The target is the delta subunit of formate dehydrogenase from Sporichthya, and the chain shown may be one domain of it. Its sequence is: MNTKPPPRPAVKQAMAIAAQYKDKPGDKAAMMVAAQIRMFWDPHMQKLLRDGIAAGEVDDPVILKAVDLI

The binder is a nanobody, a single antibody domain that grips mostly with three loops, CDR1, CDR2 and CDR3. Its residues are numbered straight along the chain, not by an antibody scheme. The starting design is: QVQLVESGGGLVQAGGSLRLSCAASGALDDHTILTWFRQAPGKEREFVAAVRLDGGLTTYLPSVKGRFTISRDNAKNTVYLQMSSLKPEDTAVYYCGGQEIGVGGSFYNPDYWGQGTQVTVSS

The predicted pose of the binder on its target:
């Protein structure tokens, strides 16, 4: 039943942003997620997201692509 | 409450340039993001470009990157969108919106919004 670590708050927030763009093609969704994080998040919160990704908390390809576009 | 007024729209030939203005009615907090959107008939409102007022960080829709530049004046409450190499597909009503920086923010839920300015690019 356990396939990945539970998400930390920064990952949960990124998941909430990605949910806003569920109806968009994946590359456009990733672009918009990245743009929101770039413009609305401070560098510390961005680092916490990258830490959660490194810890294996994210399997959503939209978020994984978005983090390379920030 | 701050009000935003867009201006500078008009009719221009393909390949031409326009500069849009987004003038605020009062002082803008440096913790503000100003965002340009556009909406063509029958289409959803589309993000174009945004700028953070506390250091000038910008982001652009890929299809306008290199053609459009967002900027602000140093002492005034005005943000500009310089549009160059205009194409017929850039035809739309252009809006500006403003929102405070914060983790819960979203481009599509600004605190204040303009009424828009029409840009028409003829072939």
């Amino acid at each position: 039943m356990n396939t990945k670590p539970p998400p930390r708050p920064a990952v949960k927030q990124a998941m909430a942003i990605a949910a806003q763009y569920k109806d968009k093609p994946g590359d456009k969704a990733a672009m918009m997620v990245a743009a929101q994080i770039r413009m609305f998040w401070d560098p510390h919160m961005q680092k916490l997201l990258r830490d959660g990704i490194a810890a294996g908390e994210v399997d959503d390809p939209v978020i994984l692509k978005a983090v390379d576009l920030i | 409450q701050v009000q935003l007024v867009e201006s500078g729209g008009g009719l221009v030939q393909a390949g031409g340039s326009l500069r849009l203005s987004c003038a605020a009615s009062g002082a803008l907090d440096d913790h503000t993001i100003l965002t340009w959107f556009r909406q063509a008939p029958g289409k959803e409102r589309e993000f174009v470009a945004a700028v953070r007022l506390d250091g000038g960080l910008t982001t652009y829709l890929p299809s306008v990157k290199g053609r459009f530049t967002i900027s602000r004046d140093n002492a005034k409450n005005t943000v500009y969108l310089q549009m160059s190499s205009l194409k017929p597909e850039d035809t739309a009503v252009y809006y500006c919106g403003g929102q405070e920086i914060g983790v819960g923010g979203s481009f599509y839920n600004p605190d204040y919004w303009g009424q828009g300015t029409q840009v028409t690019v003829s072939s």

Structures and binding effects alike are computed inferences here, not observations.

The site on the target is mostly helical. Its center is greasy, with M32, A35, M39 and F40 close together and W41 and M45 nearby. Around them sit polar Q13, Q20 and Q36, positive K24, K28 and R38, and negative D42. In the starting model, the binder's CDR3 covers much of the greasy center, with F107 touching M32, A35, Q36, M39 and F40. CDR2 lies over R38 and M39, and framework residues E44 and E46 form salt bridges with K24 and K28. Each trial below changes the incumbent, the best design so far, and is judged against it.

What happens if the mutations L57F in CDR2 and I101D and V103I in CDR3 are made together? In the incumbent, L57 rests on the target's R38 and M39, I101 on F40, and V103 on Q13, W41 and M45. The trio is expected to hurt binding badly, so the incumbent stays. The variant's model is too uncertain to show new contacts. One likely problem is I101D, which puts a charge beside greasy F40, but the three effects can't be separated.

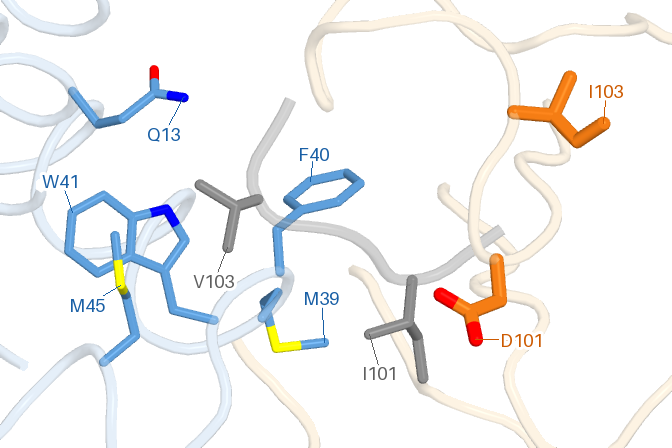
The mutations I101D and V103I, laid onto the earlier design's pose near the target's Q13, M39, F40, W41 and M45, with old side chains gray, new ones orange and target residues blue. Throughout, dashed lines are the polar contacts of just the one model drawn; a bond that most other predictions lack is treated as absent in the text.

Suppose the trial is T58F in CDR2 with S106G and Y108H in CDR3. T58 makes a hydrogen bond to R38 through its backbone, S106 hydrogen-bonds to Q20, and Y108 lies against Y21. Can the interface absorb all three? Computed binding goes down sharply, and the incumbent is kept. No new contacts can be read with confidence. S106G removes the side chain that can bond to Q20, which probably contributes, though the other two mutations may matter as much.

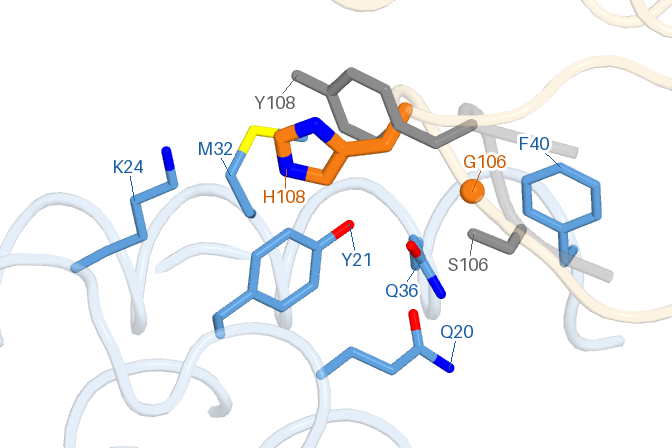
The mutations S106G and Y108H, laid onto the earlier design's pose near the target's Q20, Y21, K24, M32, Q36 and F40.

Now a single mutation: G105A in CDR3. G105 has no side chain, and its backbone hydrogen-bonds to the target's Q36. Does one added methyl group matter? The predicted effect is negative, and the incumbent is unchanged. The new alanine's contacts are not modelled reliably, so the cause stays open; the small extra bulk may disturb a close fit.

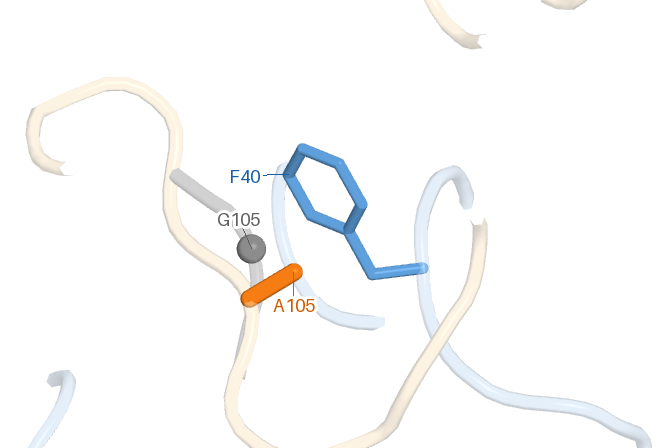
The mutation G105A in CDR3, with the target's F40.

What about P110L, near the end of CDR3, where the proline has no lasting contact with the target? Is such a position free to change? It is predicted to impair binding, so P110 stays. The leucine has no dependable contact either, and the contacts don't explain the loss. A likely reason is that proline is rigid and leucine is not, so the loop may hold its shape less well.

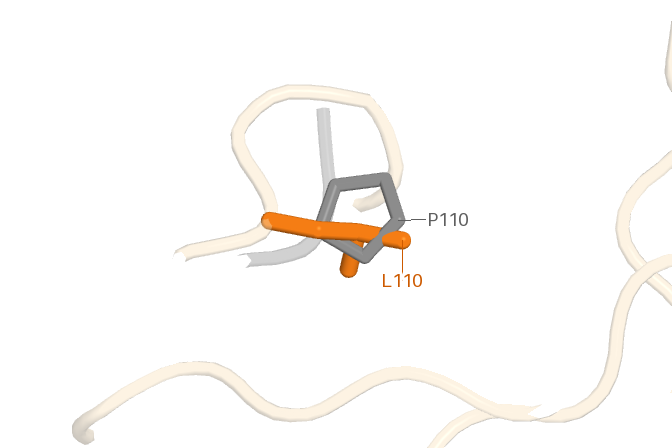
The mutation P110L in CDR3, with no target residue close enough to be drawn.

Consider I33F in CDR1 with G102A and F107Y in CDR3. I33 sits against M39 and F40, G102 pairs backbone to backbone with F40, and F107 fills the greasy center. Would more aromatic surface and a slightly larger residue at 102 help? The combination is expected to reduce affinity greatly, and the incumbent remains. Its new contacts can't be trusted. F107Y adds a polar hydroxyl among mostly greasy neighbors, a plausible cost, but no mutation here is tested alone.

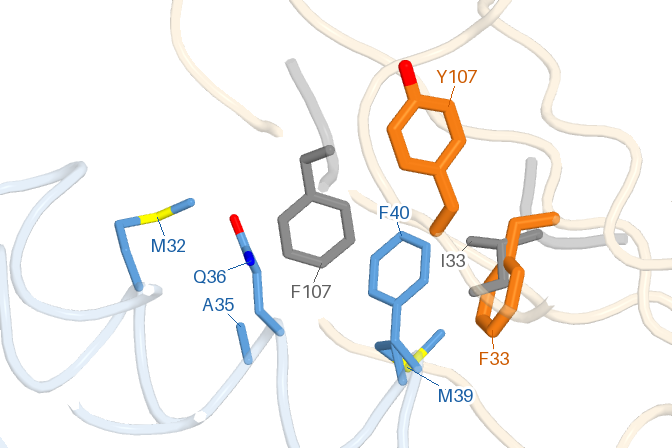
The mutations I33F and F107Y, laid onto the earlier design's pose near the target's M32, A35, Q36, M39 and F40.

Y108 in CDR3 touches only Y21 on the target. If it becomes leucine, Y108L, is losing the aromatic ring a cost? The mutation is expected to help, and the variant becomes the incumbent. L108 now meets Q20 as well as Y21, and the backbone of neighboring F107 gains a hydrogen bond to Q36. A compact, greasy side chain probably suits this spot better than a bulky one with a hydroxyl.

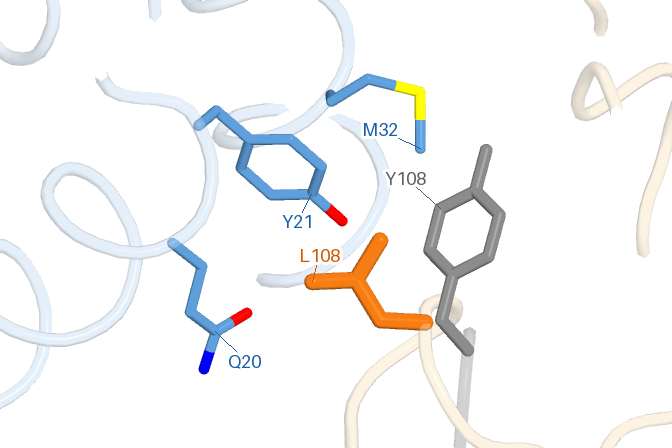
The mutation Y108L in CDR3, with the target's Q20, Y21 and M32.

In this new incumbent, G105 makes only slight contact with Q36 and F40. Q99 lies against F40, and N109 has no lasting contact. What do Q99A, G105A and N109D, all in CDR3, do together? Computed binding falls by a large margin, and the incumbent holds. The new contacts are unclear. Q99A shortens a side chain that covers F40, so lost contact is a reasonable suspicion, not a proven cause.

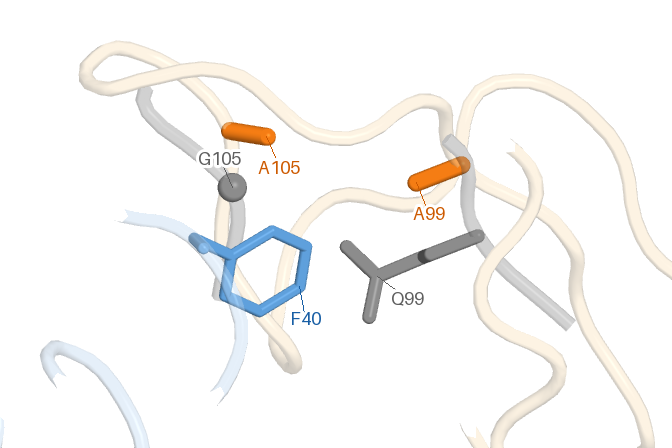
The mutations Q99A and G105A in CDR3, with the target's F40.

Does G105A fare differently by itself, now that L108 is in place? The starting point is the same glycine, lightly touching Q36 and F40. Again the mutation is predicted to impair binding, and it is not carried forward. A105 does gain contact with F40, but the binder's R52, in CDR2, loses its contact with M39. That exchange may explain the result. The drop is smaller than for the trio just before, so Q99A, N109D or both seem to add harm there.

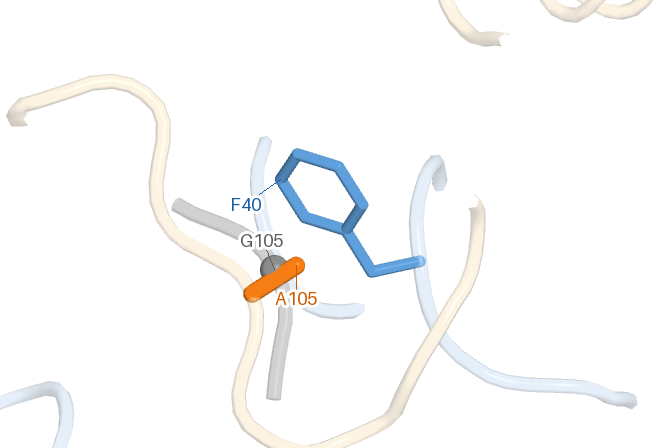
The mutation G105A in CDR3, with the target's F40.

Next come T58I in CDR2 and I101S and G102L in CDR3. T58 offers its backbone bond to R38, I101 its greasy contact with F40, and G102 its backbone pairing with F40. Is this part of the surface tolerant? The predicted effect is strongly negative, and the incumbent stands. No trustworthy contacts emerge. I101S swaps a greasy side chain for a small polar one next to F40, which likely weakens that contact, but the blame can't be divided.

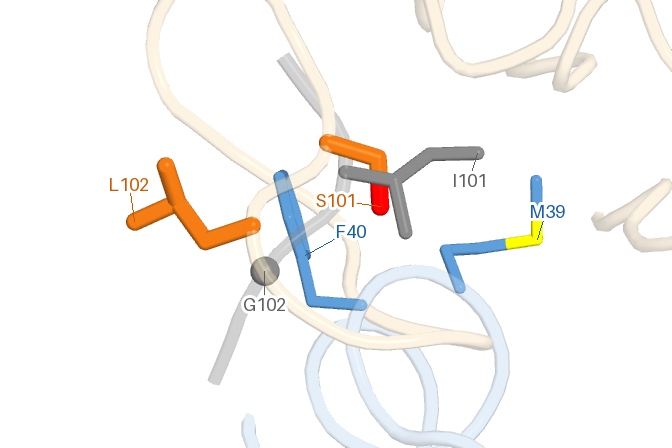
The mutations I101S and G102L, laid onto the earlier design's pose near the target's M39 and F40.

What if G105A returns in the company of I101M and N109D? I101 touches F40, G105 brushes Q36 and F40, and N109 still touches nothing steadily. This time the set is predicted to improve binding, and all three mutations are carried forward. M101 reaches both F40 and D42, while A105 rests on F40 and its backbone bonds to Q36. D109 makes no steady contact, and R52 loses its touch on M39. Because G105A alone is expected to hurt, I101M, N109D or the combination must make up for it. Methionine's long, greasy side chain is a likely contributor.

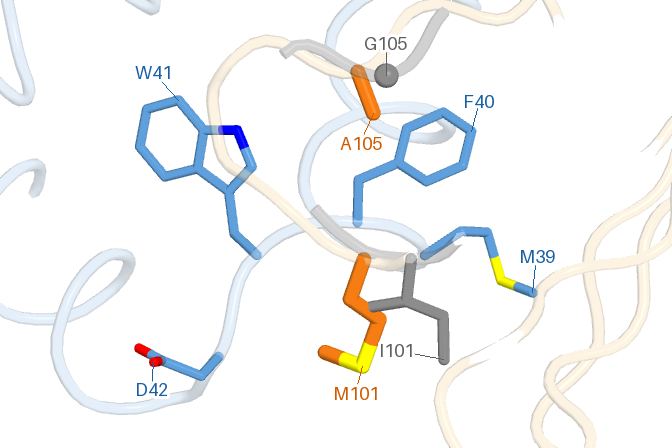
The mutations I101M and G105A in CDR3, with the target's M39, F40, W41 and D42.

Can large aromatics add grip? The trial joins T59Q in CDR2 to E100W and G102W in CDR3. T59 touches M39, E100 only grazes F40, and G102 keeps its backbone pairing with F40. The set is expected to hurt a great deal, so none of it is kept. Q59 actually gains, touching A35 and M39 and hydrogen-bonding to R38. But W100 does no more than E100 did, and W102 loses the pairing with F40. The bulk at 102 probably costs more than Q59 brings.

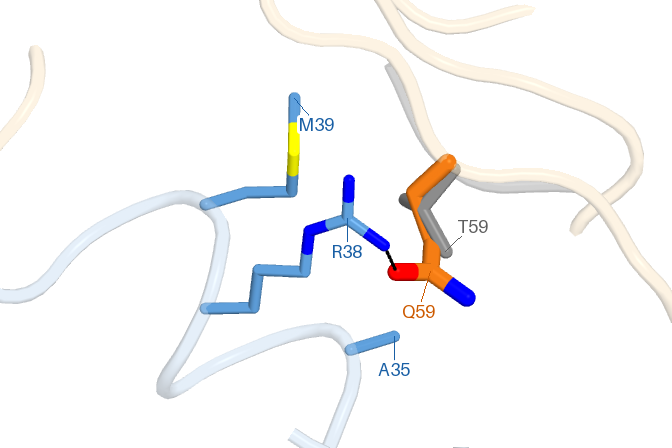
The mutation T59Q in CDR2, with the target's A35, R38 and M39.

Would a gentler set do better: E100Q, M101L and G102F, all in CDR3? E100 grazes F40, M101 touches F40 and D42, and G102 still pairs with F40. Affinity is again expected to drop steeply, and the incumbent is retained. L101 keeps F40 but not D42, F102 loses the backbone pairing, and A105 loses its bond to Q36. As with tryptophan, a bulky ring at 102 goes with a lost pairing, though the other mutations may share the cost.

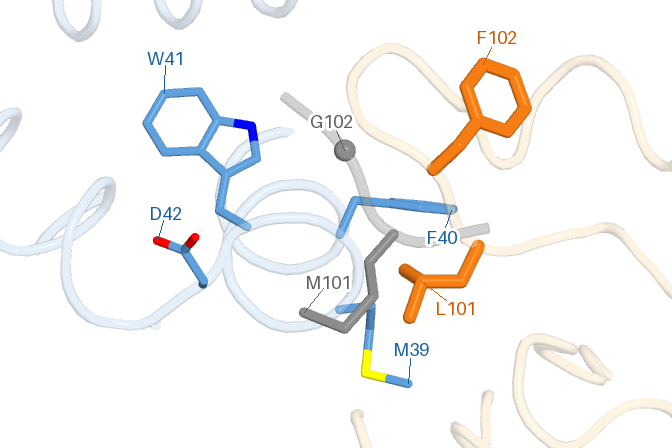
The mutations M101L and G102F in CDR3, with the target's M39, F40, W41 and D42.

Now look at D29S in CDR1, L57A in CDR2 and G104S in CDR3. D29 has no steady contact, L57 rests on R38 and M39, and G104 just grazes Q13. Is trimming L57 a sacrifice? The set is expected to enhance affinity, and it becomes the incumbent. A57 keeps M39 but gives up R38. Elsewhere, A50 now touches M39, the R52 side chain hydrogen-bonds to the backbone of R38, and the backbone of V103 bonds to Q13. The smaller side chain at 57 may leave room for these gains, but the three mutations arrive together.

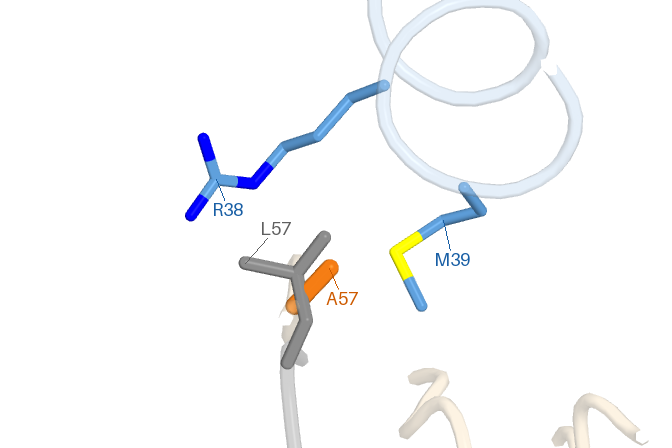
The mutation L57A in CDR2, with the target's R38 and M39.

V103 in CDR3 now looks well anchored: its backbone bonds to Q13 and W41, and its side chain touches Q13, W41 and M45. What does V103P cost? Almost nothing, it seems: predicted binding is about the same, and the incumbent is not replaced. P103 loses Q13 but keeps its backbone bond to W41 and its contact with W41 and M45. Those retained greasy contacts probably cushion the change.

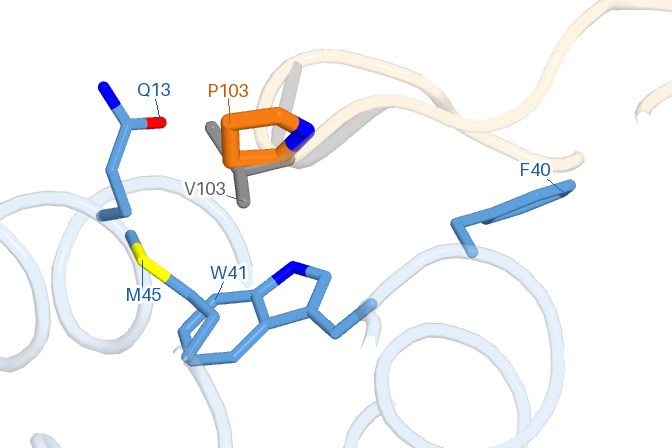
The mutation V103P in CDR3, with the target's Q13, F40, W41 and M45.

So does V103P stay harmless when D30S in CDR1 and Q99A in CDR3 join it? D30 has no steady contact, Q99 lies against F40, and V103 holds the contacts just described. Computed binding goes down by a wide margin, and the incumbent stays. Neither A99 nor P103 keeps a steady contact, S30 gains none, and the R52 bond to R38 and the A105 bond to Q36 disappear. Since V103P alone changes little, the harm must involve D30S or Q99A, possibly through their combination with it. Lost cover over F40 is a likely part.

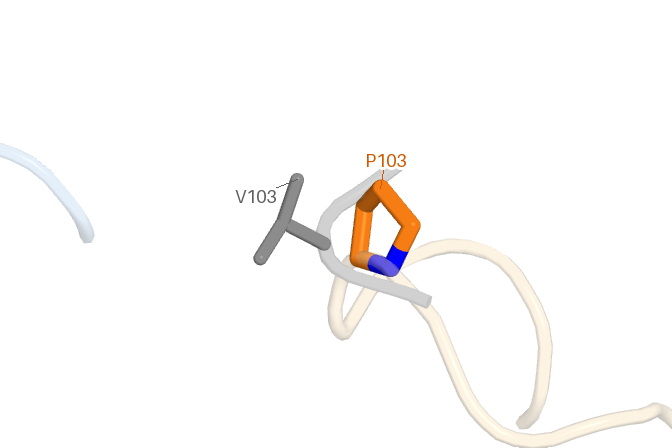
The mutation V103P, with the old binder laid onto the new pose and no target residue close enough to be drawn.

What if Q99A and V103P are instead paired with S104G, which restores the original glycine? Q99 covers F40, V103 holds Q13, W41 and M45, and S104 grazes Q13. The trio is expected to hurt severely, and the incumbent is kept. The binder shifts on the target, and none of the three new residues has a steady contact. E44 loses its salt bridge with K24, and F47 and A50 lose M32 and M39. New contacts from R52 to M39, T59 to R38 and K65 to the backbone of I70 don't appear to compensate. Q99A is again present, which adds to the suspicion without isolating it.

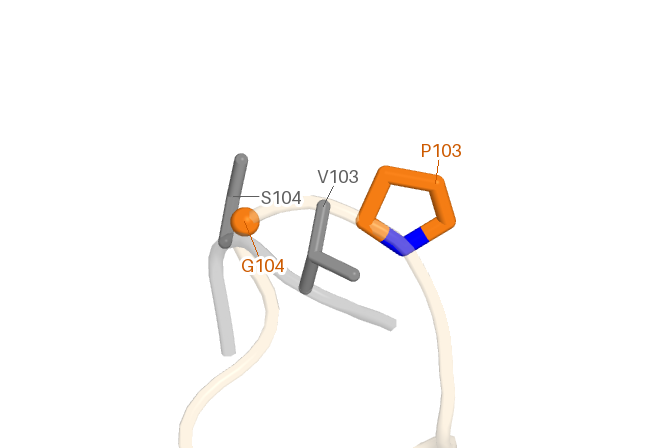
The mutations V103P and S104G, with the old binder laid onto the new pose and no target residue close enough to be drawn.

The best design overall is therefore the one carrying Y108L, then I101M, G105A and N109D, then D29S, L57A and G104S. It is predicted to bind far better than the start, with moderate confidence in its modelled interface. Its sequence is: QVQLVESGGGLVQAGGSLRLSCAASGALSDHTILTWFRQAPGKEREFVAAVRLDGGATTYLPSVKGRFTISRDNAKNTVYLQMSSLKPEDTAVYYCGGQEMGVSASFLDPDYWGQGTQVTVSS

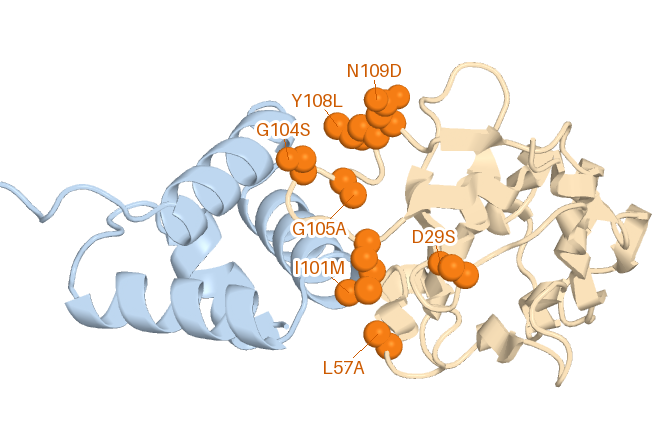
The whole final complex, with the target pale blue, the binder pale orange, and the side chains that differ from the start shown as orange spheres.

What does this target want from a binder? The predictions favor a greasy CDR3 core over M39 and F40, with F107 at its center. At 101 they favor a long, greasy side chain such as methionine; aspartate and serine appear only in sets that fare much worse. At 108, leucine is preferred to tyrosine, the clearest single gain. Position 102 seems to want glycine, since alanine, leucine, tryptophan and phenylalanine all come in sets with large predicted losses, though never alone. Q99 is best kept over F40, with the same caution. Alanine at 105 is favored only alongside M101 and D109, not by itself.

In CDR2, a small residue at 57 fits the best design, while T58 seems better left alone than made large and greasy. The framework's E44 suits positive K24, although no trial changes it directly. Position 103 tolerates proline alone, but not in the larger sets tried. And P110 shows that a residue without target contact can still matter to predicted binding.